Researcher: The target is YhcF, a GntR family DNA-binding transcriptional regulator from Bacillaceae.

Target sequence: MTPSFNDDQTIYRQIAHGIENQILGHVFNAEDKLPSLREQALELEVNINTITKSYNVLLDEELIEKRRGLGFFVTSTAYQAILSKRRRQFFETVVPRIKKDMSLLQIETEELVKALIHEQEK

Starting minibinder sequence: PSIELRREFARVVARRGASPEIVRALYKIYAEGDEELDEILEMFRDGELTPQETLQIARFLGDLYIPEEEEEAQ

Folding the sequences together gives this model.
């Protein structure tokens, strides 16, 4: 049951993905300061280098920036960049997977739509 | 964080393979003040960092601070 891959690589991508979700969900907005490397490591209970890798992903995509002396901040372009990327990923990867499962389970499109609308009524 | 702690951190980082540019950047970051580096130095002092973690963090922070000269050319 040991990791079959480099868990460190997987974990840091999951953390970066989670921070993107927080930006999309307006937990973090443009110009907001992210937690420090140490604060994130303590909060998520991961080693600090996993956080540096996560932040480096966000830096490389220009979703956050380091402000000298102060820490890491969300860029003004982050929200739209993430939204566009995630919409493309959704239609290119998630939807085809859903369609494959629906075919295997004999679920019609209307049945899925009905289920989606029912959950949102309340 | 004391001058001696900064020097010990820099020595460990240099011995583990950080470039002289990274070591100089860290000294400049510390001299000018940086909240991230201050917290990292406290973790180093308290023994909360492995040698590998120390090097990786030092490279990460140093690379972000190197002004106007990006030696990597890529």
């Amino acid at each position: 049951m040991t990791p079959s891959f480099n868990d460190d690589q997987t974990i840091y991508r999951q953390i970066a993905h989670g921070i993107e979700n927080q930006i999309l969900g307006h937990v973090f907005n443009a110009e907001d300061k992210l937690p420090s490397l140490r604060e994130q490591a303590l909060e998520l209970e991961v080693n600090i280098n996993t956080i540096t890798k996560s932040y480096n992903v966000l830096l490389d995509e220009e979703l956050i920036e380091k402000r000298r002396g102060l820490g890491f901040f969300v860029t003004s372009t982050a929200y739209q960049a993430i939204l566009s990327k995630r919409r493309r990923q959704f239609f290119e990867t998630v939807v085809p997977r859903i369609k494959k499962d629906m075919s295997l389970l004999q679920i019609e499109t209307e049945e899925l739509v009905k289920a989606l609308i029912h959950e949102q009524e309340k | 964080p004391s001058i001696e702690l900064r020097r010990e951190f820099a020595r460990v980082v240099a011995r583990r393979g950080a470039s002289p540019e990274i070591v100089r950047a860290l000294y400049k970051i510390y001299a000018e003040g940086d909240e991230e580096l201050d917290e990292i130095l406290e973790m180093f002092r308290d023994g909360e960092l492995t040698p590998q973690e120390t090097l990786q963090i030092a490279r990460f922070l140093g690379d972000l601070y190197i002004p106007e000269e990006e030696e990597e050319a890529q």

Modeller: Every structure and binding effect discussed here is computed, not measured.

Researcher: What does E68Q do in the binder's helix 4?

Modeller: It is favored by the calculation and becomes the baseline. Neither Glu68 nor Gln68 holds a steady target contact in this comparison, but binder Tyr65 gains a backbone hydrogen bond to target Arg68. Removing a negative charge may help indirectly, by changing how this end of the helix settles.

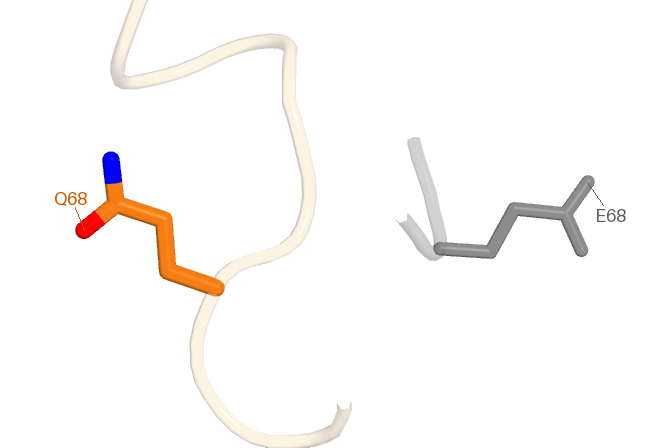
E68Q with the old binder laid onto the new pose, old side chain gray and new orange; target residues, blue in close-ups, are too distant to appear. Here and below, any dashes link polar atoms that lie close in one sampled model; only those that persist from model to model count as bonds in the text.

Researcher: How does A31V, in helix 2, fare?

Modeller: It is expected to hurt badly, so Ala31 stays. Neither side chain steadily touches the target, yet the backbone hydrogen bond between binder Tyr65 and target Arg68 disappears. Branched valine suits helices less well than alanine and may disturb the binder's shape.

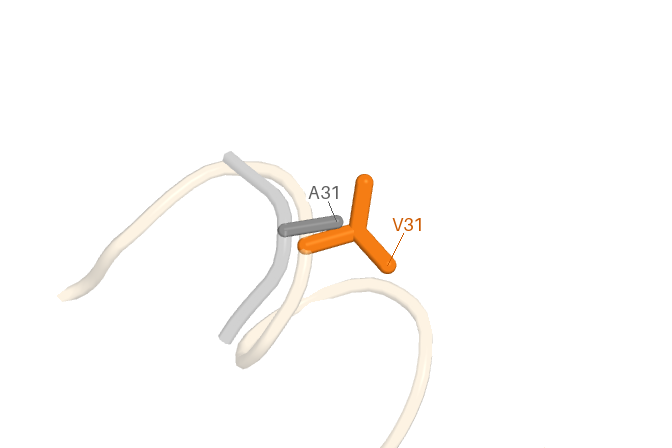
A31V, with no target residue near enough to draw.

Researcher: What about I57T in helix 4?

Modeller: The calculation strongly disfavors it, and Ile57 is kept. Threonine still rests against target Ile48, as isoleucine does, and adds a hydrogen bond to target Asn49. However, binder Glu53 and Tyr65 lose their hydrogen bonds to target Asn47 and Arg68, respectively. A small polar side chain is probably a poor partner for the target's hydrophobic Ile48.

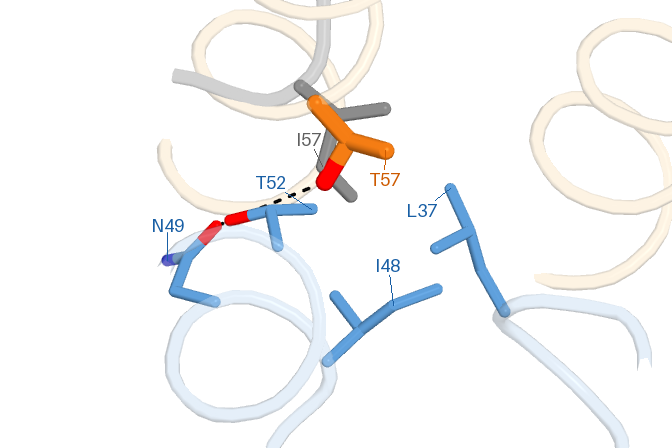
I57T with target Leu37, Ile48, Asn49 and Thr52.

Researcher: And F60S, on the same helix?

Modeller: This replacement is expected to reduce affinity sharply and is dropped. Binder Phe60 lies against target Leu37, Thr52, Asn56, Leu59 and Phe72. With serine, the binder cannot be placed reliably, so its new contacts are unknown. Serine is presumably too small and polar to cover this largely hydrophobic patch.

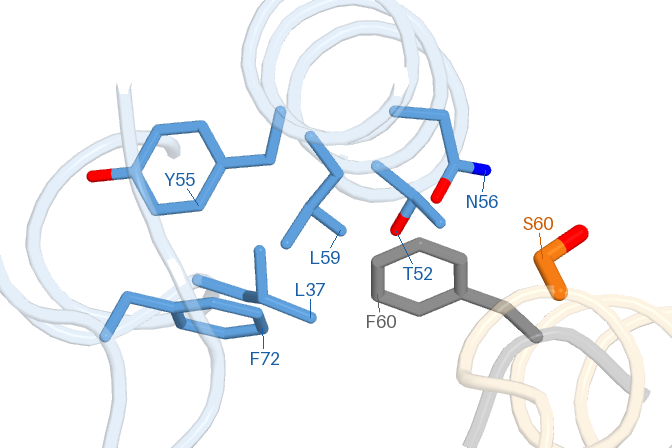
F60S with target Leu37, Thr52, Tyr55, Asn56, Leu59 and Phe72.

Researcher: What happens with E35M in helix 3?

Modeller: It is heavily disfavored by the calculation, so Glu35 remains. That residue shares a backbone-to-backbone hydrogen bond with Gly69 in a target loop, while the variant has no dependable bound arrangement. Methionine has the same backbone groups, so that contact alone does not explain the result.

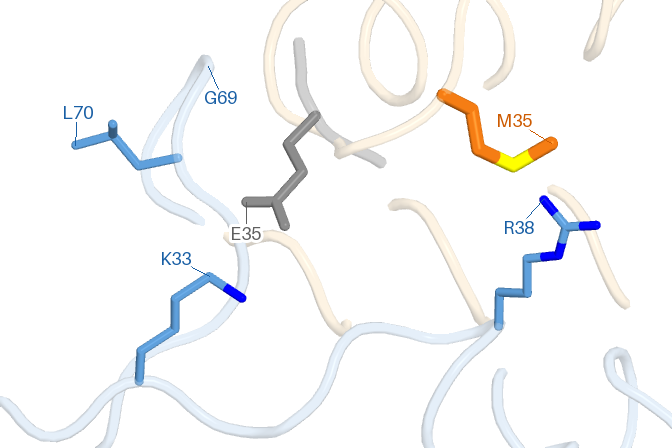
E35M laid onto the earlier design's pose, with target Lys33, Arg38, Gly69 and Leu70.

Researcher: How does E53Q in helix 4 compare with the baseline?

Modeller: It is expected to enhance affinity, and joins E68Q in the baseline. Binder Glu53 hydrogen-bonds to target Asn47, whereas Gln53 leans against target Asn49. Elsewhere, binder Glu32 gains a salt bridge with target Arg68, and binder Tyr65 trades its backbone hydrogen bond for another hydrogen bond to that arginine. A neutral amide may suit the uncharged asparagines, though the benefit could also come from the rearranged arginine contacts.

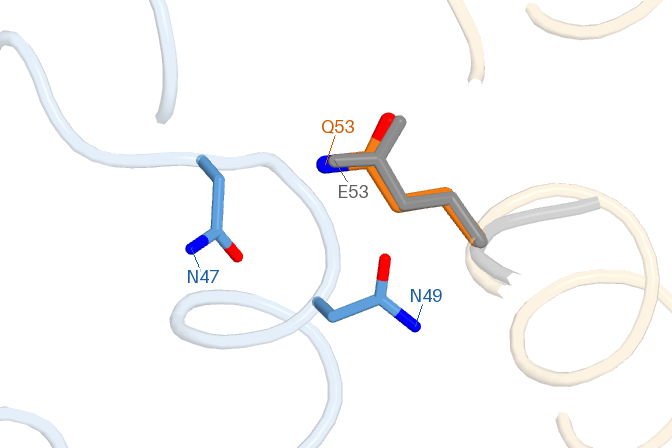
E53Q with target Asn47 and Asn49.

Researcher: What is the effect of E42Y in helix 3?

Modeller: It is expected to hurt, so Glu42 stays. The glutamate forms a salt bridge with target Arg38, and tyrosine finds no lasting contact in exchange. Losing that charge pairing is the likely cost.

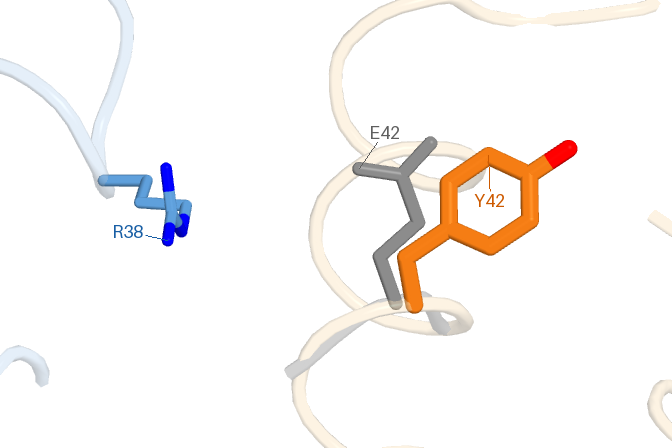
E42Y with target Arg38.

Researcher: And the charge reversal R15E in helix 1?

Modeller: The calculation disfavors it by a wide margin, and the baseline stands. Neither residue makes a steady target contact, so the interface offers no explanation. Another negative charge might destabilize an already acidic binder.

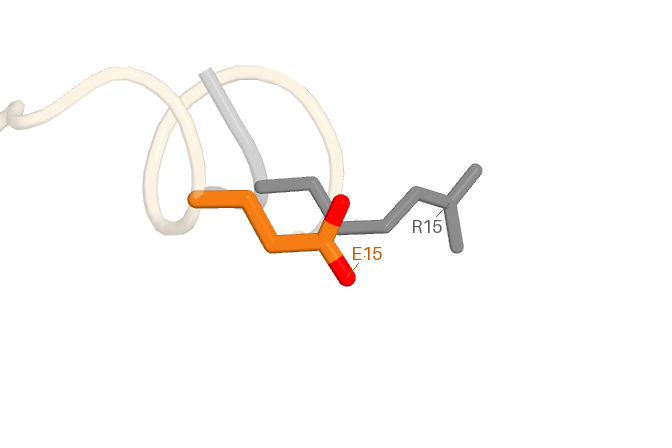
R15E, with no target residue in drawing range.

Researcher: How about V13L, also in helix 1?

Modeller: It is expected to reduce affinity greatly, so Val13 is retained. Neither valine nor leucine engages the target consistently. The contacts leave this unexplained, although a larger side chain could upset the binder's own packing.

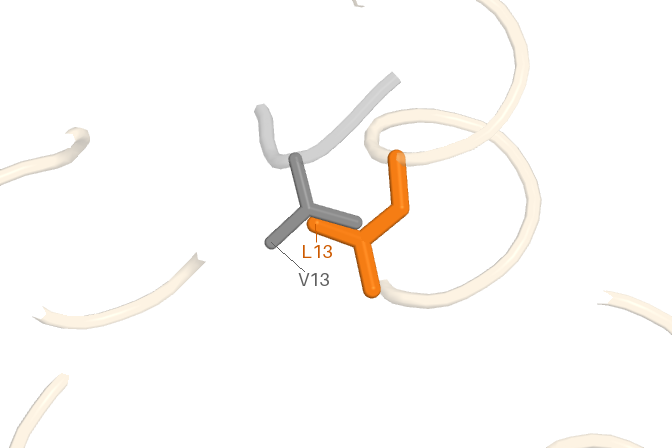
V13L, with no target residue close enough to show.

Researcher: What does I3E do, near the start of that helix?

Modeller: This variant is strongly disfavored by the calculation and is set aside. Binder position 3 has no stable target contact before or after, but binder Tyr65 loses its hydrogen bond to target Arg68. Exchanging a hydrophobic residue for a charged one may loosen the fold, with effects reaching the interface.

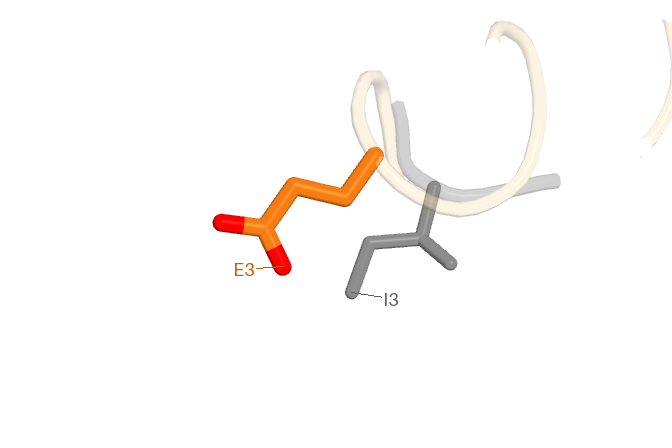
I3E with the old binder laid onto the new pose and no target residue near enough to draw.

Researcher: What about D63N in helix 4?

Modeller: It is expected to be about neutral, and the baseline keeps Asp63. Neither aspartate nor the similarly sized asparagine steadily contacts the target, which may be why the charge matters little here.

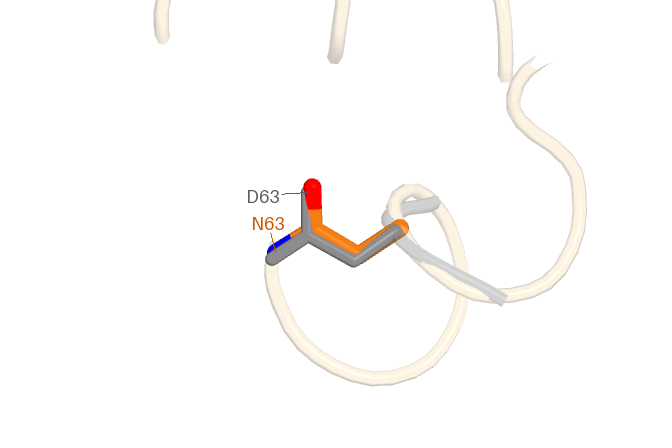
D63N, with no target residue close enough to appear.

Researcher: How does E36A in helix 3 fare?

Modeller: It is expected to hurt severely, so Glu36 stays. The glutamate fits against target Ser36, Leu37, Lys66 and Phe72 and hydrogen-bonds to the backbone of that leucine. The alanine variant yields no trustworthy placement. A methyl group probably lacks both the reach to fill this site and the oxygen atoms to anchor there.

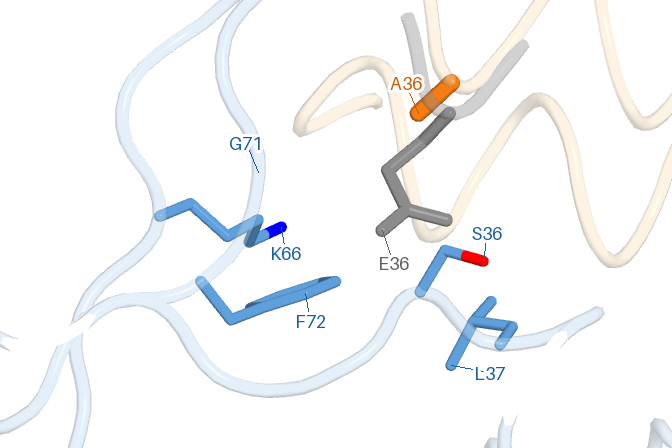
E36A with target Ser36, Leu37, Lys66, Gly71 and Phe72.

Researcher: And L64A in helix 4?

Modeller: A large reduction in affinity is expected, and Leu64 is kept. Leucine touches target Leu59, Lys66 and Phe72, while alanine reaches only the lysine. Binder Phe60 picks up contact with target Tyr55, but binder Tyr65 loses its hydrogen bond to target Arg68. The lost hydrophobic packing probably outweighs the new contact.

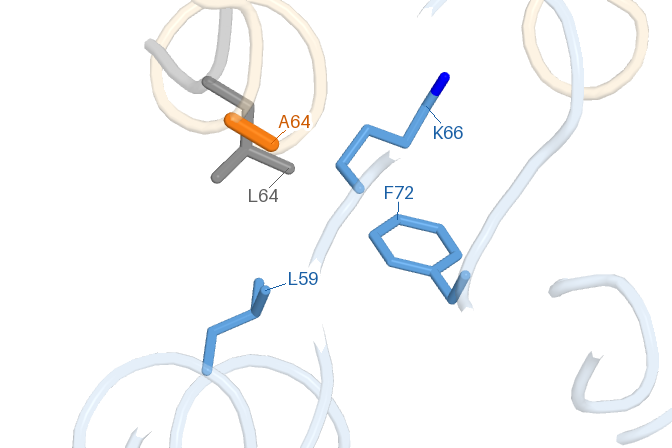
L64A with target Leu59, Lys66 and Phe72.

Researcher: What happens with L49K, in the loop before helix 4?

Modeller: The calculation strongly disfavors it, leaving the baseline unchanged. Binder Leu49 only grazes target Ile48, yet with lysine the binding arrangement becomes uncertain. So slight a contact hardly explains this; the leucine may instead help hold the binder's helices together.

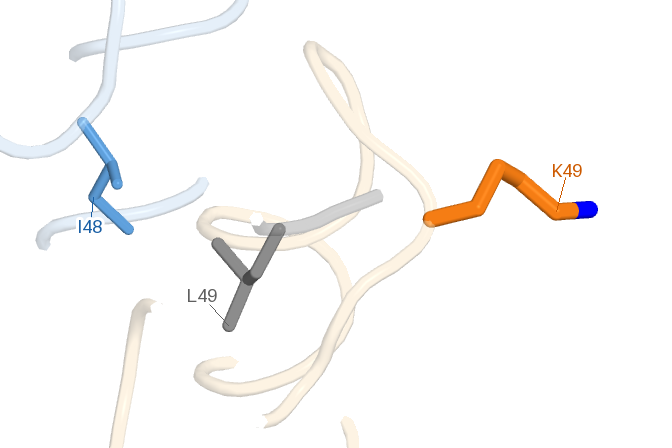
L49K laid onto the earlier design's pose, with target Ile48.

Researcher: What does F60I do in helix 4?

Modeller: It is expected to hurt greatly and is not carried forward. Phenylalanine spans the target patch around Leu37, Leu59 and Phe72, but isoleucine, like serine, gives no reliable complex. Hydrophobicity alone seems insufficient, suggesting that the broad, flat ring matters.

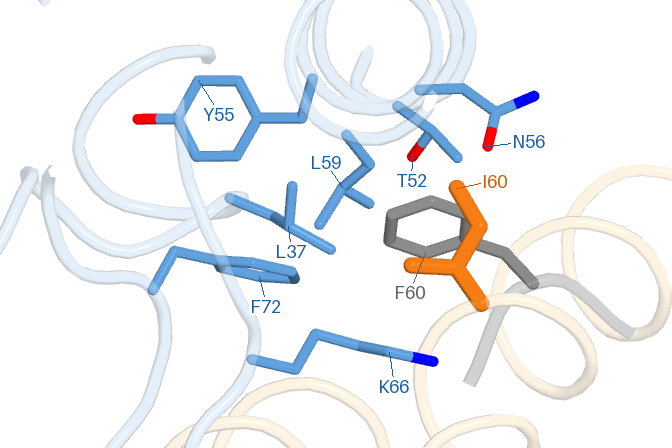
F60I with target Leu37, Thr52, Tyr55, Asn56, Leu59, Lys66 and Phe72.

Researcher: And F60Y at the same position?

Modeller: It is disfavored by the calculation, though less than serine or isoleucine, so Phe60 remains. Tyrosine keeps the contacts with target Leu37, Thr52, Asn56 and Phe72 but loses Leu59. Binder Gln68 also gains a hydrogen bond to the backbone of target Lys66. The ring appears to preserve most of the fit, while the added hydroxyl may sit poorly in this patch.

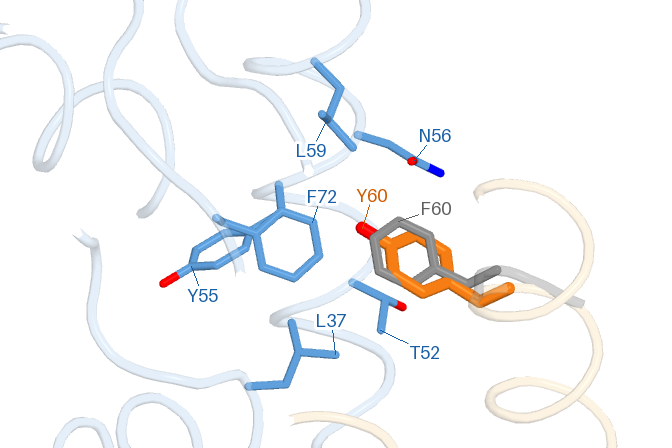
F60Y with target Leu37, Thr52, Tyr55, Asn56, Leu59 and Phe72.

Researcher: How does I57Q, on the same helix, compare?

Modeller: It is expected to reduce affinity steeply, and Ile57 stays. Glutamine maintains contact with target Ile48 and adds hydrogen bonds to target Asn49 and Thr52, while binder Tyr65 loses its bond to target Arg68. As with threonine, new hydrogen bonds apparently cannot replace a hydrophobic side chain, perhaps because polar groups must give up water to form them.

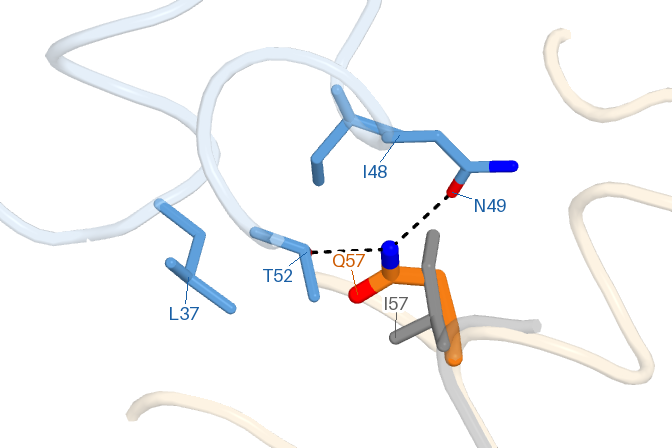
I57Q with target Leu37, Ile48, Asn49 and Thr52.

Researcher: Which design is best overall?

Modeller: The one carrying E68Q and E53Q, which the calculation strongly favors over the start. Its interface is predicted with confidence, and in this model binder Gln68 rests against target Arg68.

Final sequence: PSIELRREFARVVARRGASPEIVRALYKIYAEGDEELDEILEMFRDGELTPQQTLQIARFLGDLYIPQEEEEAQ

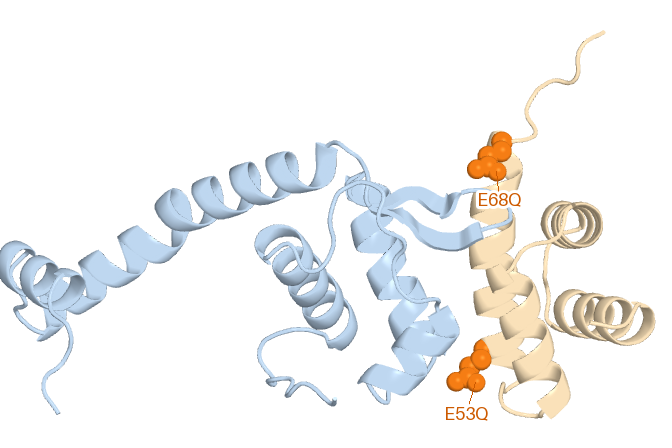
The whole final complex, with the target pale blue, the binder pale orange and the E53Q and E68Q side chains as orange spheres.

Researcher: What does this target want from a binder?

Modeller: The predictions favor a hydrophobic face on binder helix 4: Ile57 against target Ile48, the ring of Phe60 across target Leu37, Leu59 and Phe72, and Leu64 reaching target Leu59, Lys66 and Phe72. On either side, at binder positions 53 and 68, they prefer glutamine to glutamate.

They also favor acidic side chains on helix 3, with binder Glu36 bonding to the backbone of target Leu37 and binder Glu42 pairing with target Arg38. Binder Glu35 is preferred to methionine. Binder Glu32, Asp34 and Glu48 form modelled salt bridges with target Arg68, Lys66 and Arg38, respectively, though no variant tests them directly.

The calculations argue against shrinking binder positions 36 or 64, making 57 polar, or removing or hydroxylating the ring at 60. They also favor retaining binder Ile3, Val13, Arg15, Ala31 and Leu49, where the replacements tried are expected to hurt badly despite little or no target contact.